Side-chain substitutions in a minibinder against a TetR family transcriptional regulator

The target was a TetR family transcriptional regulator. Its binding site was a mostly helical surface with adjoining loops, and the binder was a 70-residue miniprotein with three helices. All structures and effects described here were predicted by computation, and none was tested experimentally.

Target sequence: MHPKQICIDVQSMGAKLILDGNDLFIENPEKIGPEVELVIKEYKLRIVKYLQGNYSEQEHAVKQTVDKIINFFIGIEQDMNPKINDWFNNDEGAARLVMELTLNFSLNGWLYVKKSVANYENKLTDELSLNLYNRAMTYFKKGAPK

Starting binder sequence: NEEDDEYDPEDEKYIEETKKEIREIKKKASGSDKELLERLLELLDTAAQKLAKAYASVARFIIKKFRKRN

Backbone model:
């Protein structure tokens, strides 16, 4: 989910996400329900980066690709993604990157598959995510599974 | 996003079989490969069952490649 859309949705309800340094606050928090509050908490780090002007469209594409790969491994898209299965069967480097990336999410506190990794991101996971994204683009741009 | 991590015996079996395979491969591994396999075992021991199943799924791609090399 793009953090811009979260900000737009919150504003449409009559609330507002406000940044003070690295701290995220909700103006008129009574205007939002508990489901929206949970989304804000789950994507807090991306929302903070977005409001700081530090969340580019390229970074969003990287994060979407990583989210899709993680969803494949936790079983959400496993039956509908034969291309991802083929990629990891032919690219040990990609599988090692995913393992290293998910290790770091877990070291940062990611314990439950139903929670997004978005709140467990840091500089190292961002670097690993970019590397994984570039490896995916290389593999799928060539069109040749190997 | 709540505690719906109900225990599933089939998932536990899958995780334990994966751990057994990792232990066997680790005996033959050295250097960075051994460190990776040790980290995989730690992840499988510390994660909640559904997350451990996901780690096991990633690990099986790595196990397959390790066996192909050796």
């Amino acid at each position: 989910m793009h953090p811009k859309q979260i900000c737009i949705d919150v504003q449409s309800m009559g609330a507002k996400l406000i940044l003070d340094g690295n701290d995220l606050f909700i103006e008129n928090p009574e205007k939002i329900g508990p489901e929206v509050e949970l989304v804000i908490k789950e994507y807090k780090l991306r929302i903070v980066k977005y409001l700081q002007g530090n969340y580019s469209e390229q970074e969003h594409a990287v994060k979407q690709t990583v989210d899709k790969i993680i969803n494949f491994f936790i079983g959400i898209e496993q039956d509908m993604n034969p291309k991802i299965n083929d990629w990891f069967n032919n690219d040990e480097g990609a599988a090692r990157l995913v393992m290293e990336l998910t290790l770091n999410f877990s070291l940062n506190g990611w314990l439950y598959v139903k929670k997004s990794v978005a709140n467990y991101e840091n500089k190292l996971t961002d670097e690993l995510s970019l590397n994984l994204y570039n490896r995916a683009m290389t593999y799928f741009k060539k069109g040749a599974p190997k | 996003n709540e505690e719906d991590d109900e225990y599933d015996p089939e998932d536990e079996k899958y995780i334990e079989e994966t751990k057994k395979e990792i232990r066997e491969i680790k005996k033959k591994a050295s250097g960075s490969d051994k460190e990776l396999l040790e980290r995989l075992l730690e992840l499988l021991d510390t994660a909640a069952q559904k997350l451990a199943k996901a780690y096991a799924s990633v690990a099986r791609f790595i196990i397959k490649k390790f066996r192909k090399r050796n």

In the starting complex, binder helix 3 ran from the target's Trp110–Val113 loop, across a largely nonpolar patch around Phe73, Ile74 and Met99, to a polar edge at Asn89 and Glu92. Helix 2 lay beside target Arg96, Met99 and Leu103, and the binder's N-terminal loop reached target Tyr112 and Lys114. Each design was made from, and compared with, the best design so far.

The first design had phenylalanine in place of Ala54, in binder helix 3, and its predicted binding was far stronger. Alanine had reached only target Ile74, whereas the ring also met Ile70, Phe73, Thr102 and Trp110. It probably filled a hydrophobic pocket that a methyl group left mostly empty. Nearby, binder Lys53 gained a salt bridge to target Glu77. Phe54 was carried forward.

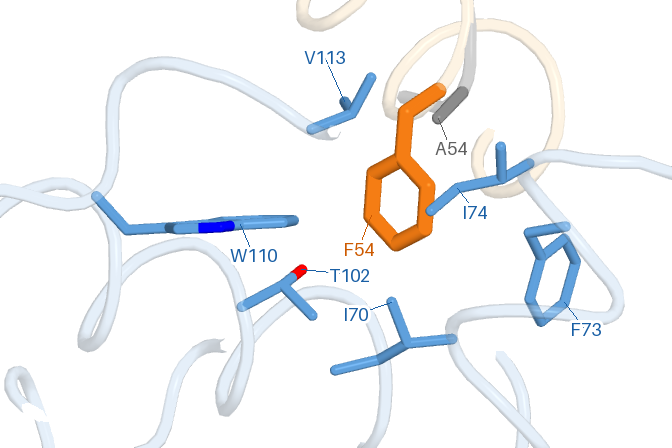
Phenylalanine (orange) in place of binder Ala54 (gray), with target residues in blue, including Ile70, Phe73, Ile74 and Trp110. Throughout, dashed lines are the polar contacts of just the one model drawn; the text counts only contacts that most of the models share.

Arginine in place of Glu2, in the binder's N-terminal loop, left predicted binding about the same. The glutamate's salt bridge to target Lys115 disappeared and arginine found no stable partner, which suggested that this peripheral ion pair was worth little. The mutation was not kept.

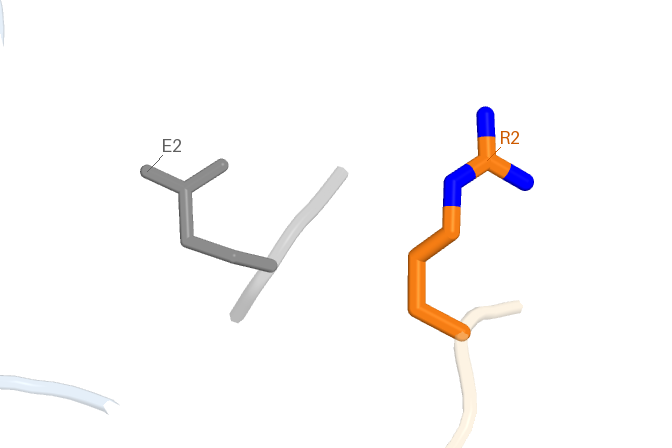
Arginine in place of binder Glu2, with the old binder overlaid on the new pose and no target residue near enough to draw.

Tyrosine in place of Asp5 in the binder's loop, together with phenylalanine in place of Leu40 in helix 2, had a neutral predicted effect. Asp5 had only grazed target Lys114, and the tyrosine rested against Tyr112. Phe40 met target Met99 as leucine had, while binder Ile62 lost contact with that methionine and binder Tyr55 with target Leu103. The rings seemed to redistribute packing without improving it, and neither was retained.

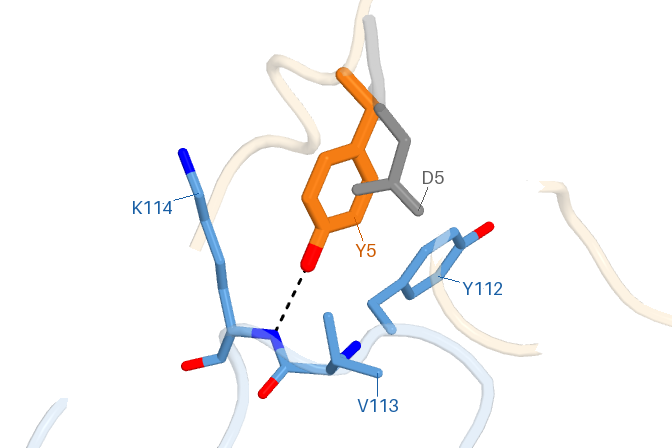
Tyrosine in place of binder Asp5, with target Tyr112, Val113 and Lys114.

With phenylalanine in place of Leu43 in binder helix 2 and isoleucine in place of Ser57 in helix 3, predicted binding was stronger. Phe43 kept the leucine's contact with target Leu103 and extended to Ser106. Ile57 settled against target Phe73 and Ile76, which the small, polar serine had scarcely reached. Both mutations plausibly buried more nonpolar surface, although their contributions could not be separated. Binder Ser32 also gained hydrogen bonds to target Arg96. This became the best design so far.

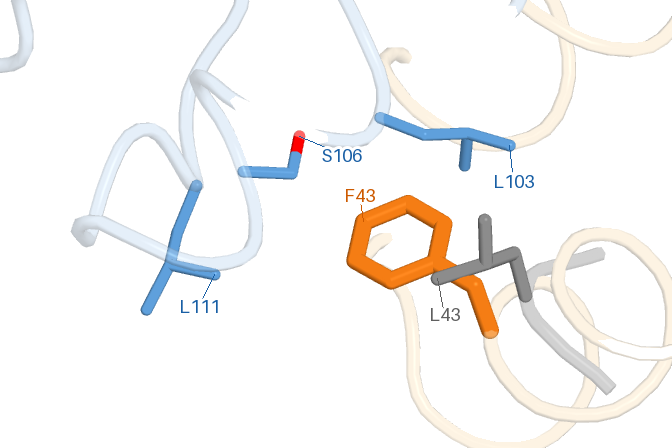
Phenylalanine in place of binder Leu43, with target Leu103, Ser106 and Leu111.

Tyrosine in place of Lys65, late in binder helix 3, made no appreciable difference to predicted binding. Lysine had lain along target Asn89, Asn90 and Glu92 and hydrogen-bonded to the Asn89 backbone. Tyrosine lay against Asp91 and Glu92, with hydrogen bonding to the backbone from Phe88 to Glu92. Any benefit may have been offset as binder Ser32 and Leu36 lost their contacts with target Arg96. Lys65 stayed.

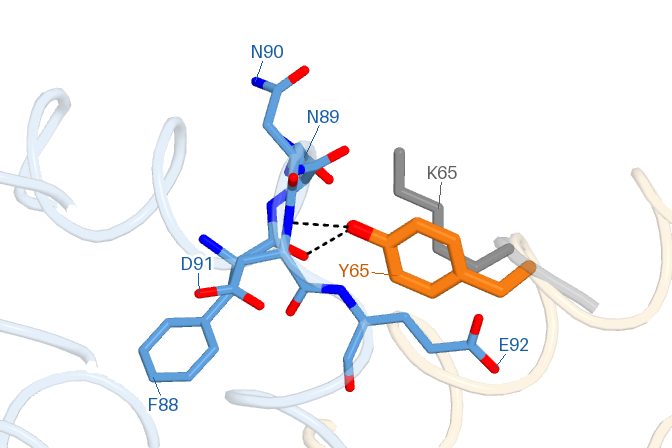
Tyrosine in place of binder Lys65, with target Phe88, Asn89, Asn90, Asp91 and Glu92.

Histidine in place of Lys50 and alanine in place of Val58, both in binder helix 3, gave weaker predicted binding. Lys50 had only brushed target Val113, whereas histidine contacted Tyr112 and Val113 and hydrogen-bonded to the Leu111 backbone. Val58 had sat among target Phe73, Val98 and Met99, of which alanine reached only Phe73. A gap in the hydrophobic center was the likelier cause, but neither mutation was examined alone. Both were dropped.

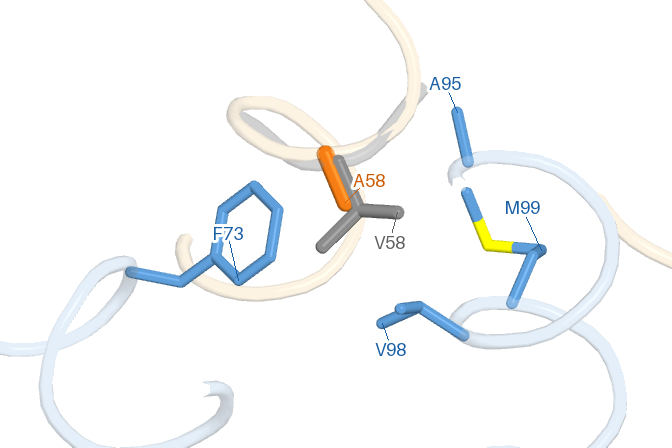
Alanine in place of binder Val58, with target Phe73, Ala95, Val98 and Met99.

For tryptophan in place of Leu51 and glutamate in place of Arg69, at opposite ends of binder helix 3, the predicted effect was strongly negative. Tryptophan kept the leucine's contacts with target Trp110, Leu111 and Val113, adding Tyr112 and a hydrogen bond to the Leu111 backbone. Glutamate gave up the arginine's salt bridge to target Glu92, and the bridge from binder Asp33 to target Arg96 also disappeared. Charge reversal near an acidic residue, excess bulk against the loop, or both could have been responsible. The design was set aside.

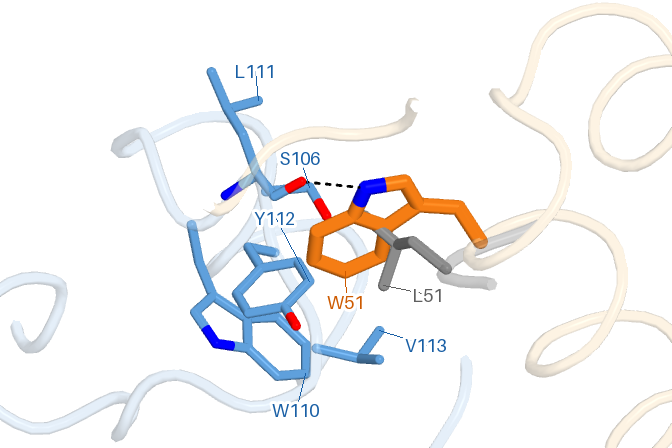
Tryptophan in place of binder Leu51, with target Ser106, Trp110, Leu111, Tyr112 and Val113.

Asparagine in place of Tyr55, in binder helix 3, left predicted binding essentially unchanged. Tyrosine had covered target Met99, Thr102 and Leu103, with hydrogen bonds to Ser106 and the nearby backbone, while asparagine hardly reached Thr102. New contacts may have compensated for this loss: binder Arg39 and Phe43 met target Met99, and Arg39 formed a salt bridge to target Glu100. Tyr55 was retained.

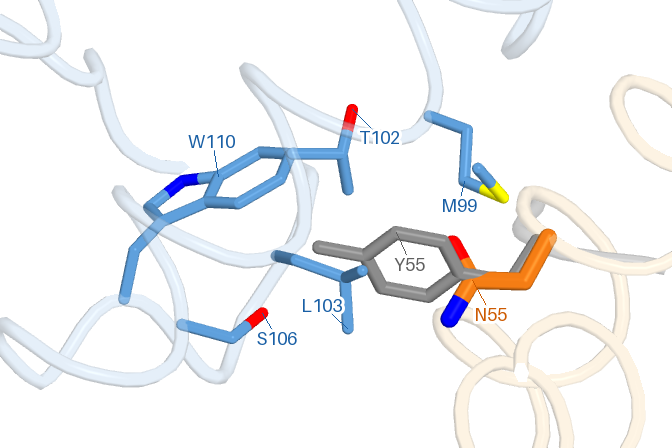
Asparagine in place of binder Tyr55, with target Met99, Thr102, Leu103 and Ser106.

A design with methionine in place of Asp4 in the binder's loop and tyrosine in place of Phe61 in helix 3 was predicted to bind about as well as the best design so far. Methionine lost the aspartate's contact with target Lys114. Tyr61 occupied the same site as phenylalanine, among target Phe73, Ile76, Phe88 and Asn89, and added a hydrogen bond to Asn85. The two changes were presumably small or offsetting, and neither was adopted.

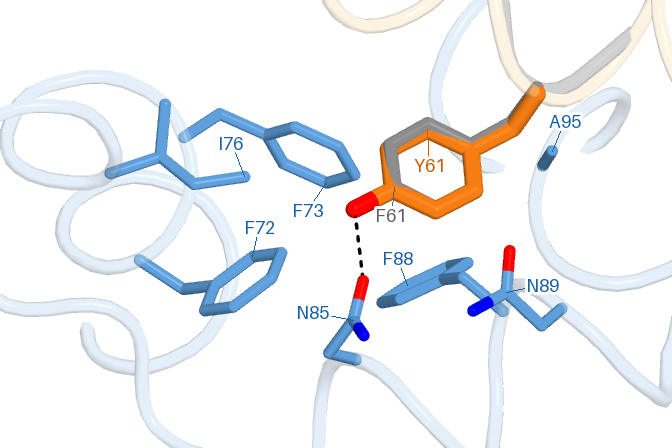
Tyrosine in place of binder Phe61, with target residues including Phe73, Ile76, Asn85 and Phe88.

Glutamine in place of Asp33, in binder helix 2, weakened predicted binding. The aspartate had formed a salt bridge with target Arg96, and the neutral amide made no lasting contact. Binder Asp4 and Ser32 lost their contacts too, but these had also vanished without penalty in the Asn55 design. The missing charge pair was therefore the most likely cause, and Asp33 was kept.

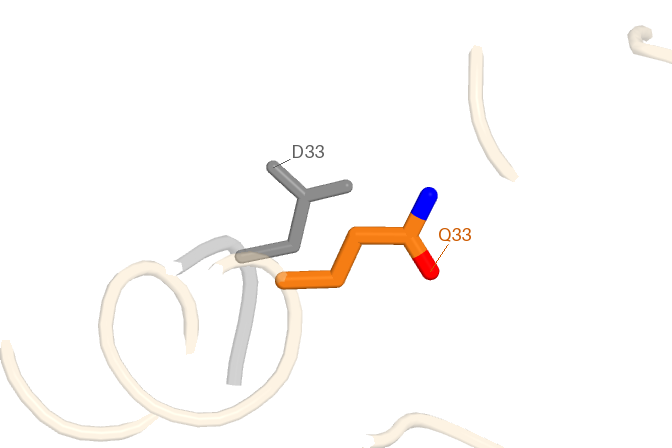
Glutamine in place of binder Asp33, with the old binder overlaid on the new pose and no target residue near enough to draw.

Phenylalanine in place of Ile62 and leucine in place of Lys65, both in binder helix 3, had a positive predicted effect. Phe62 kept the isoleucine's contacts with target Arg96 and Met99 and exchanged Ala95 for Glu92. Leu65 gave up the lysine's hydrogen bond to the target backbone but lay along the whole stretch from Asn89 to Glu92. Polar residues also present carbon surface, and these nonpolar side chains may have covered it more closely. The gain could not be assigned to either mutation, and both were carried forward.

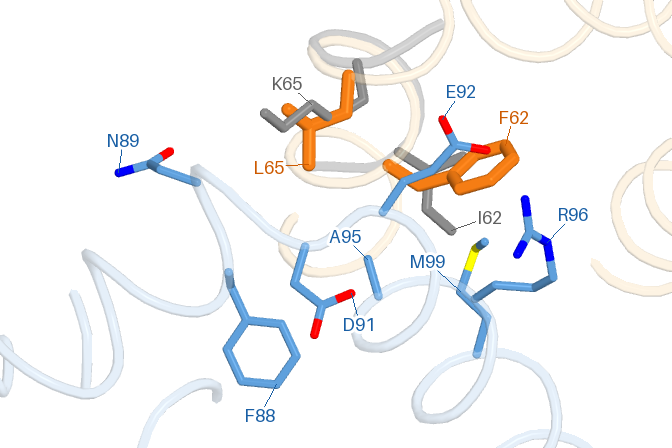
Phenylalanine in place of binder Ile62 and leucine in place of Lys65, with target residues including Asn89, Glu92, Arg96 and Met99.

With asparagine in place of Asp33 in binder helix 2 and aspartate in place of Phe54 in helix 3, predicted binding was far weaker. The binder could not be placed reliably on the target, so its new contacts were unknown. The mutations removed both the charge that paired with target Arg96 and the ring that occupied the pocket around Phe73 and Trp110. Burying a carboxylate in that pocket would probably have been costly as well. Neither mutation was kept.

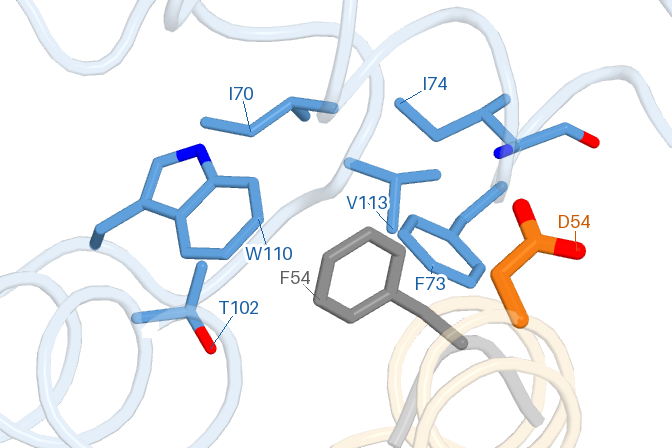
Aspartate in place of binder Phe54, with the variant overlaid on the earlier design's pose beside target Ile70, Phe73, Ile74 and Trp110.

Tyrosine in place of Glu3 in the binder's loop and histidine in place of Lys64 in helix 3 produced no clear change in predicted binding. Glu3 had made only glancing contact with target Lys114, and tyrosine lay against Tyr112 and Lys115. Histidine lost the lysine's marginal contact with target Asn89. Both positions appeared too peripheral to matter much, and the best design so far stood.

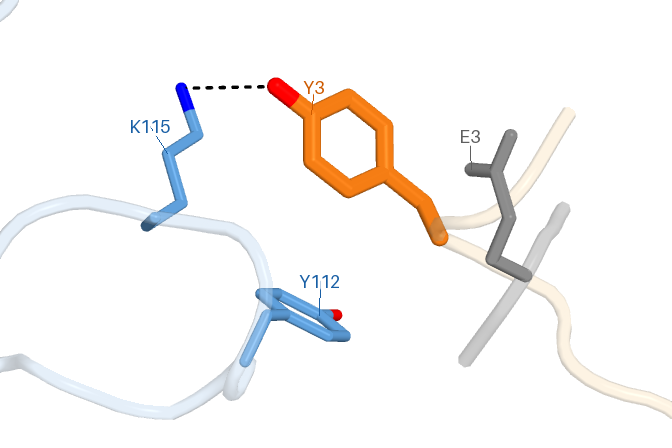
Tyrosine in place of binder Glu3, with the old binder overlaid on the new pose beside target Tyr112 and Lys115.

For phenylalanine in place of Tyr55, in binder helix 3, the predicted effect was neutral. Removing the hydroxyl eliminated the hydrogen bonds to target Ser106 and the backbone of Thr102 and Leu103, but the ring still touched those residues. As with asparagine at this position, the hydrogen bonds appeared dispensable. The mutation was not carried forward.

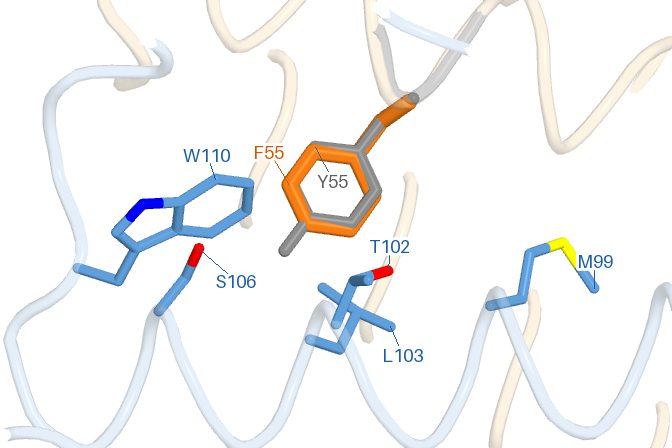
Phenylalanine in place of binder Tyr55, with target Met99, Thr102, Leu103, Ser106 and Trp110.

Tyrosine in place of binder Phe61, this time alone, left predicted binding about level. The ring kept its contacts with target Phe73, Ile76, Phe88 and Asn89, and the hydrogen bond to Asn85 formed again. That bond may only have repaid the cost of taking the hydroxyl out of water. Phe61 remained.

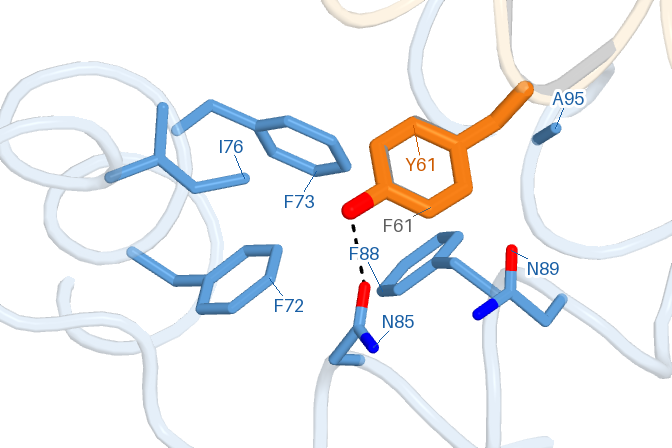
Tyrosine in place of binder Phe61, with target residues including Phe73, Asn85, Phe88 and Asn89.

Combining phenylalanine in place of Tyr55 with tyrosine in place of Phe61 in the binder also had no clear predicted effect. Each ring behaved as it had alone: position 55 lost its hydrogen bonds around target Ser106, and position 61 gained one to target Asn85. The two mutations showed no sign of reinforcing each other, and the pair was not adopted.

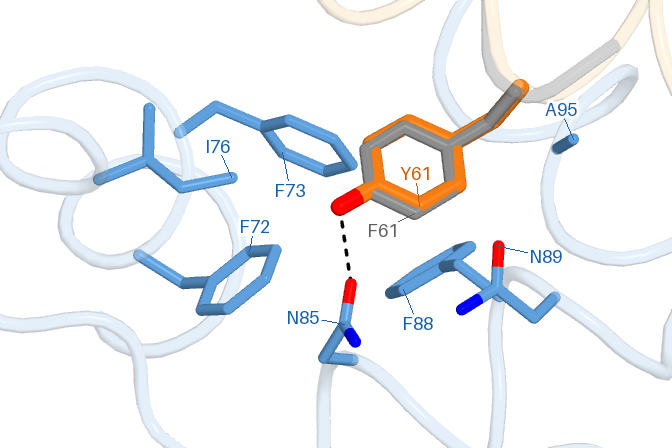
Tyrosine in place of binder Phe61 in the combined design, with target residues including Phe73, Ile76, Asn85 and Phe88.

The best design overall differed from the start by Phe43, Phe54, Ile57, Phe62 and Leu65. Its predicted binding was far stronger than that of the starting design, and its interface was modelled with confidence.

Best binder sequence: NEEDDEYDPEDEKYIEETKKEIREIKKKASGSDKELLERLLEFLDTAAQKLAKFYAIVARFFIKLFRKRN

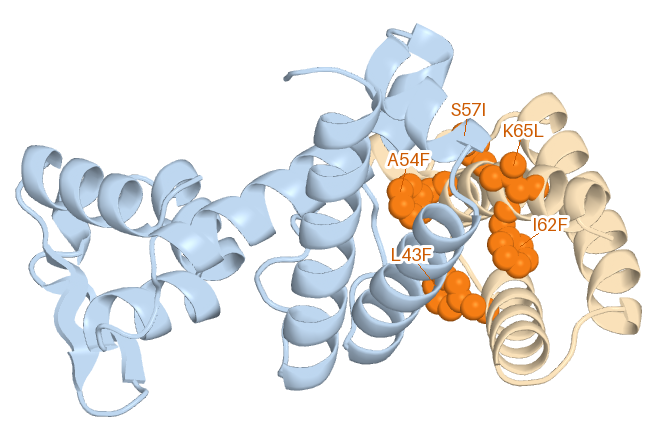
The whole final complex, with the target in pale blue, the binder in pale orange and the side chains that differ from the start as orange spheres.

Taken together, the predictions favored a continuous nonpolar face on binder helix 3. The clearest preference was for phenylalanine at position 54, in the pocket formed by target Ile70, Phe73, Ile74, Thr102 and Trp110. Around it, the favored design had aliphatic side chains at 51, 57, 58 and 65 and aromatic ones at 62 and, on helix 2, at 43, although the evidence for each came from paired mutations. Either phenylalanine or tyrosine served at 61, and position 55 accepted tyrosine, phenylalanine or asparagine. At the rim, the predictions favored an acidic residue at 33 facing target Arg96 and, less certainly, a basic one at 69 facing target Glu92.

The predictions argued against alanine at binder position 54 and against neutralizing Asp33. Paired mutations also cast doubt on a carboxylate at 54, a smaller side chain at 58, a bulkier one at 51 and a reversed charge at 69. Extra hydrogen bonds and changes to the N-terminal loop brought no evident predicted gain, whereas filling the hydrophobic surface while keeping the rim salt bridges did.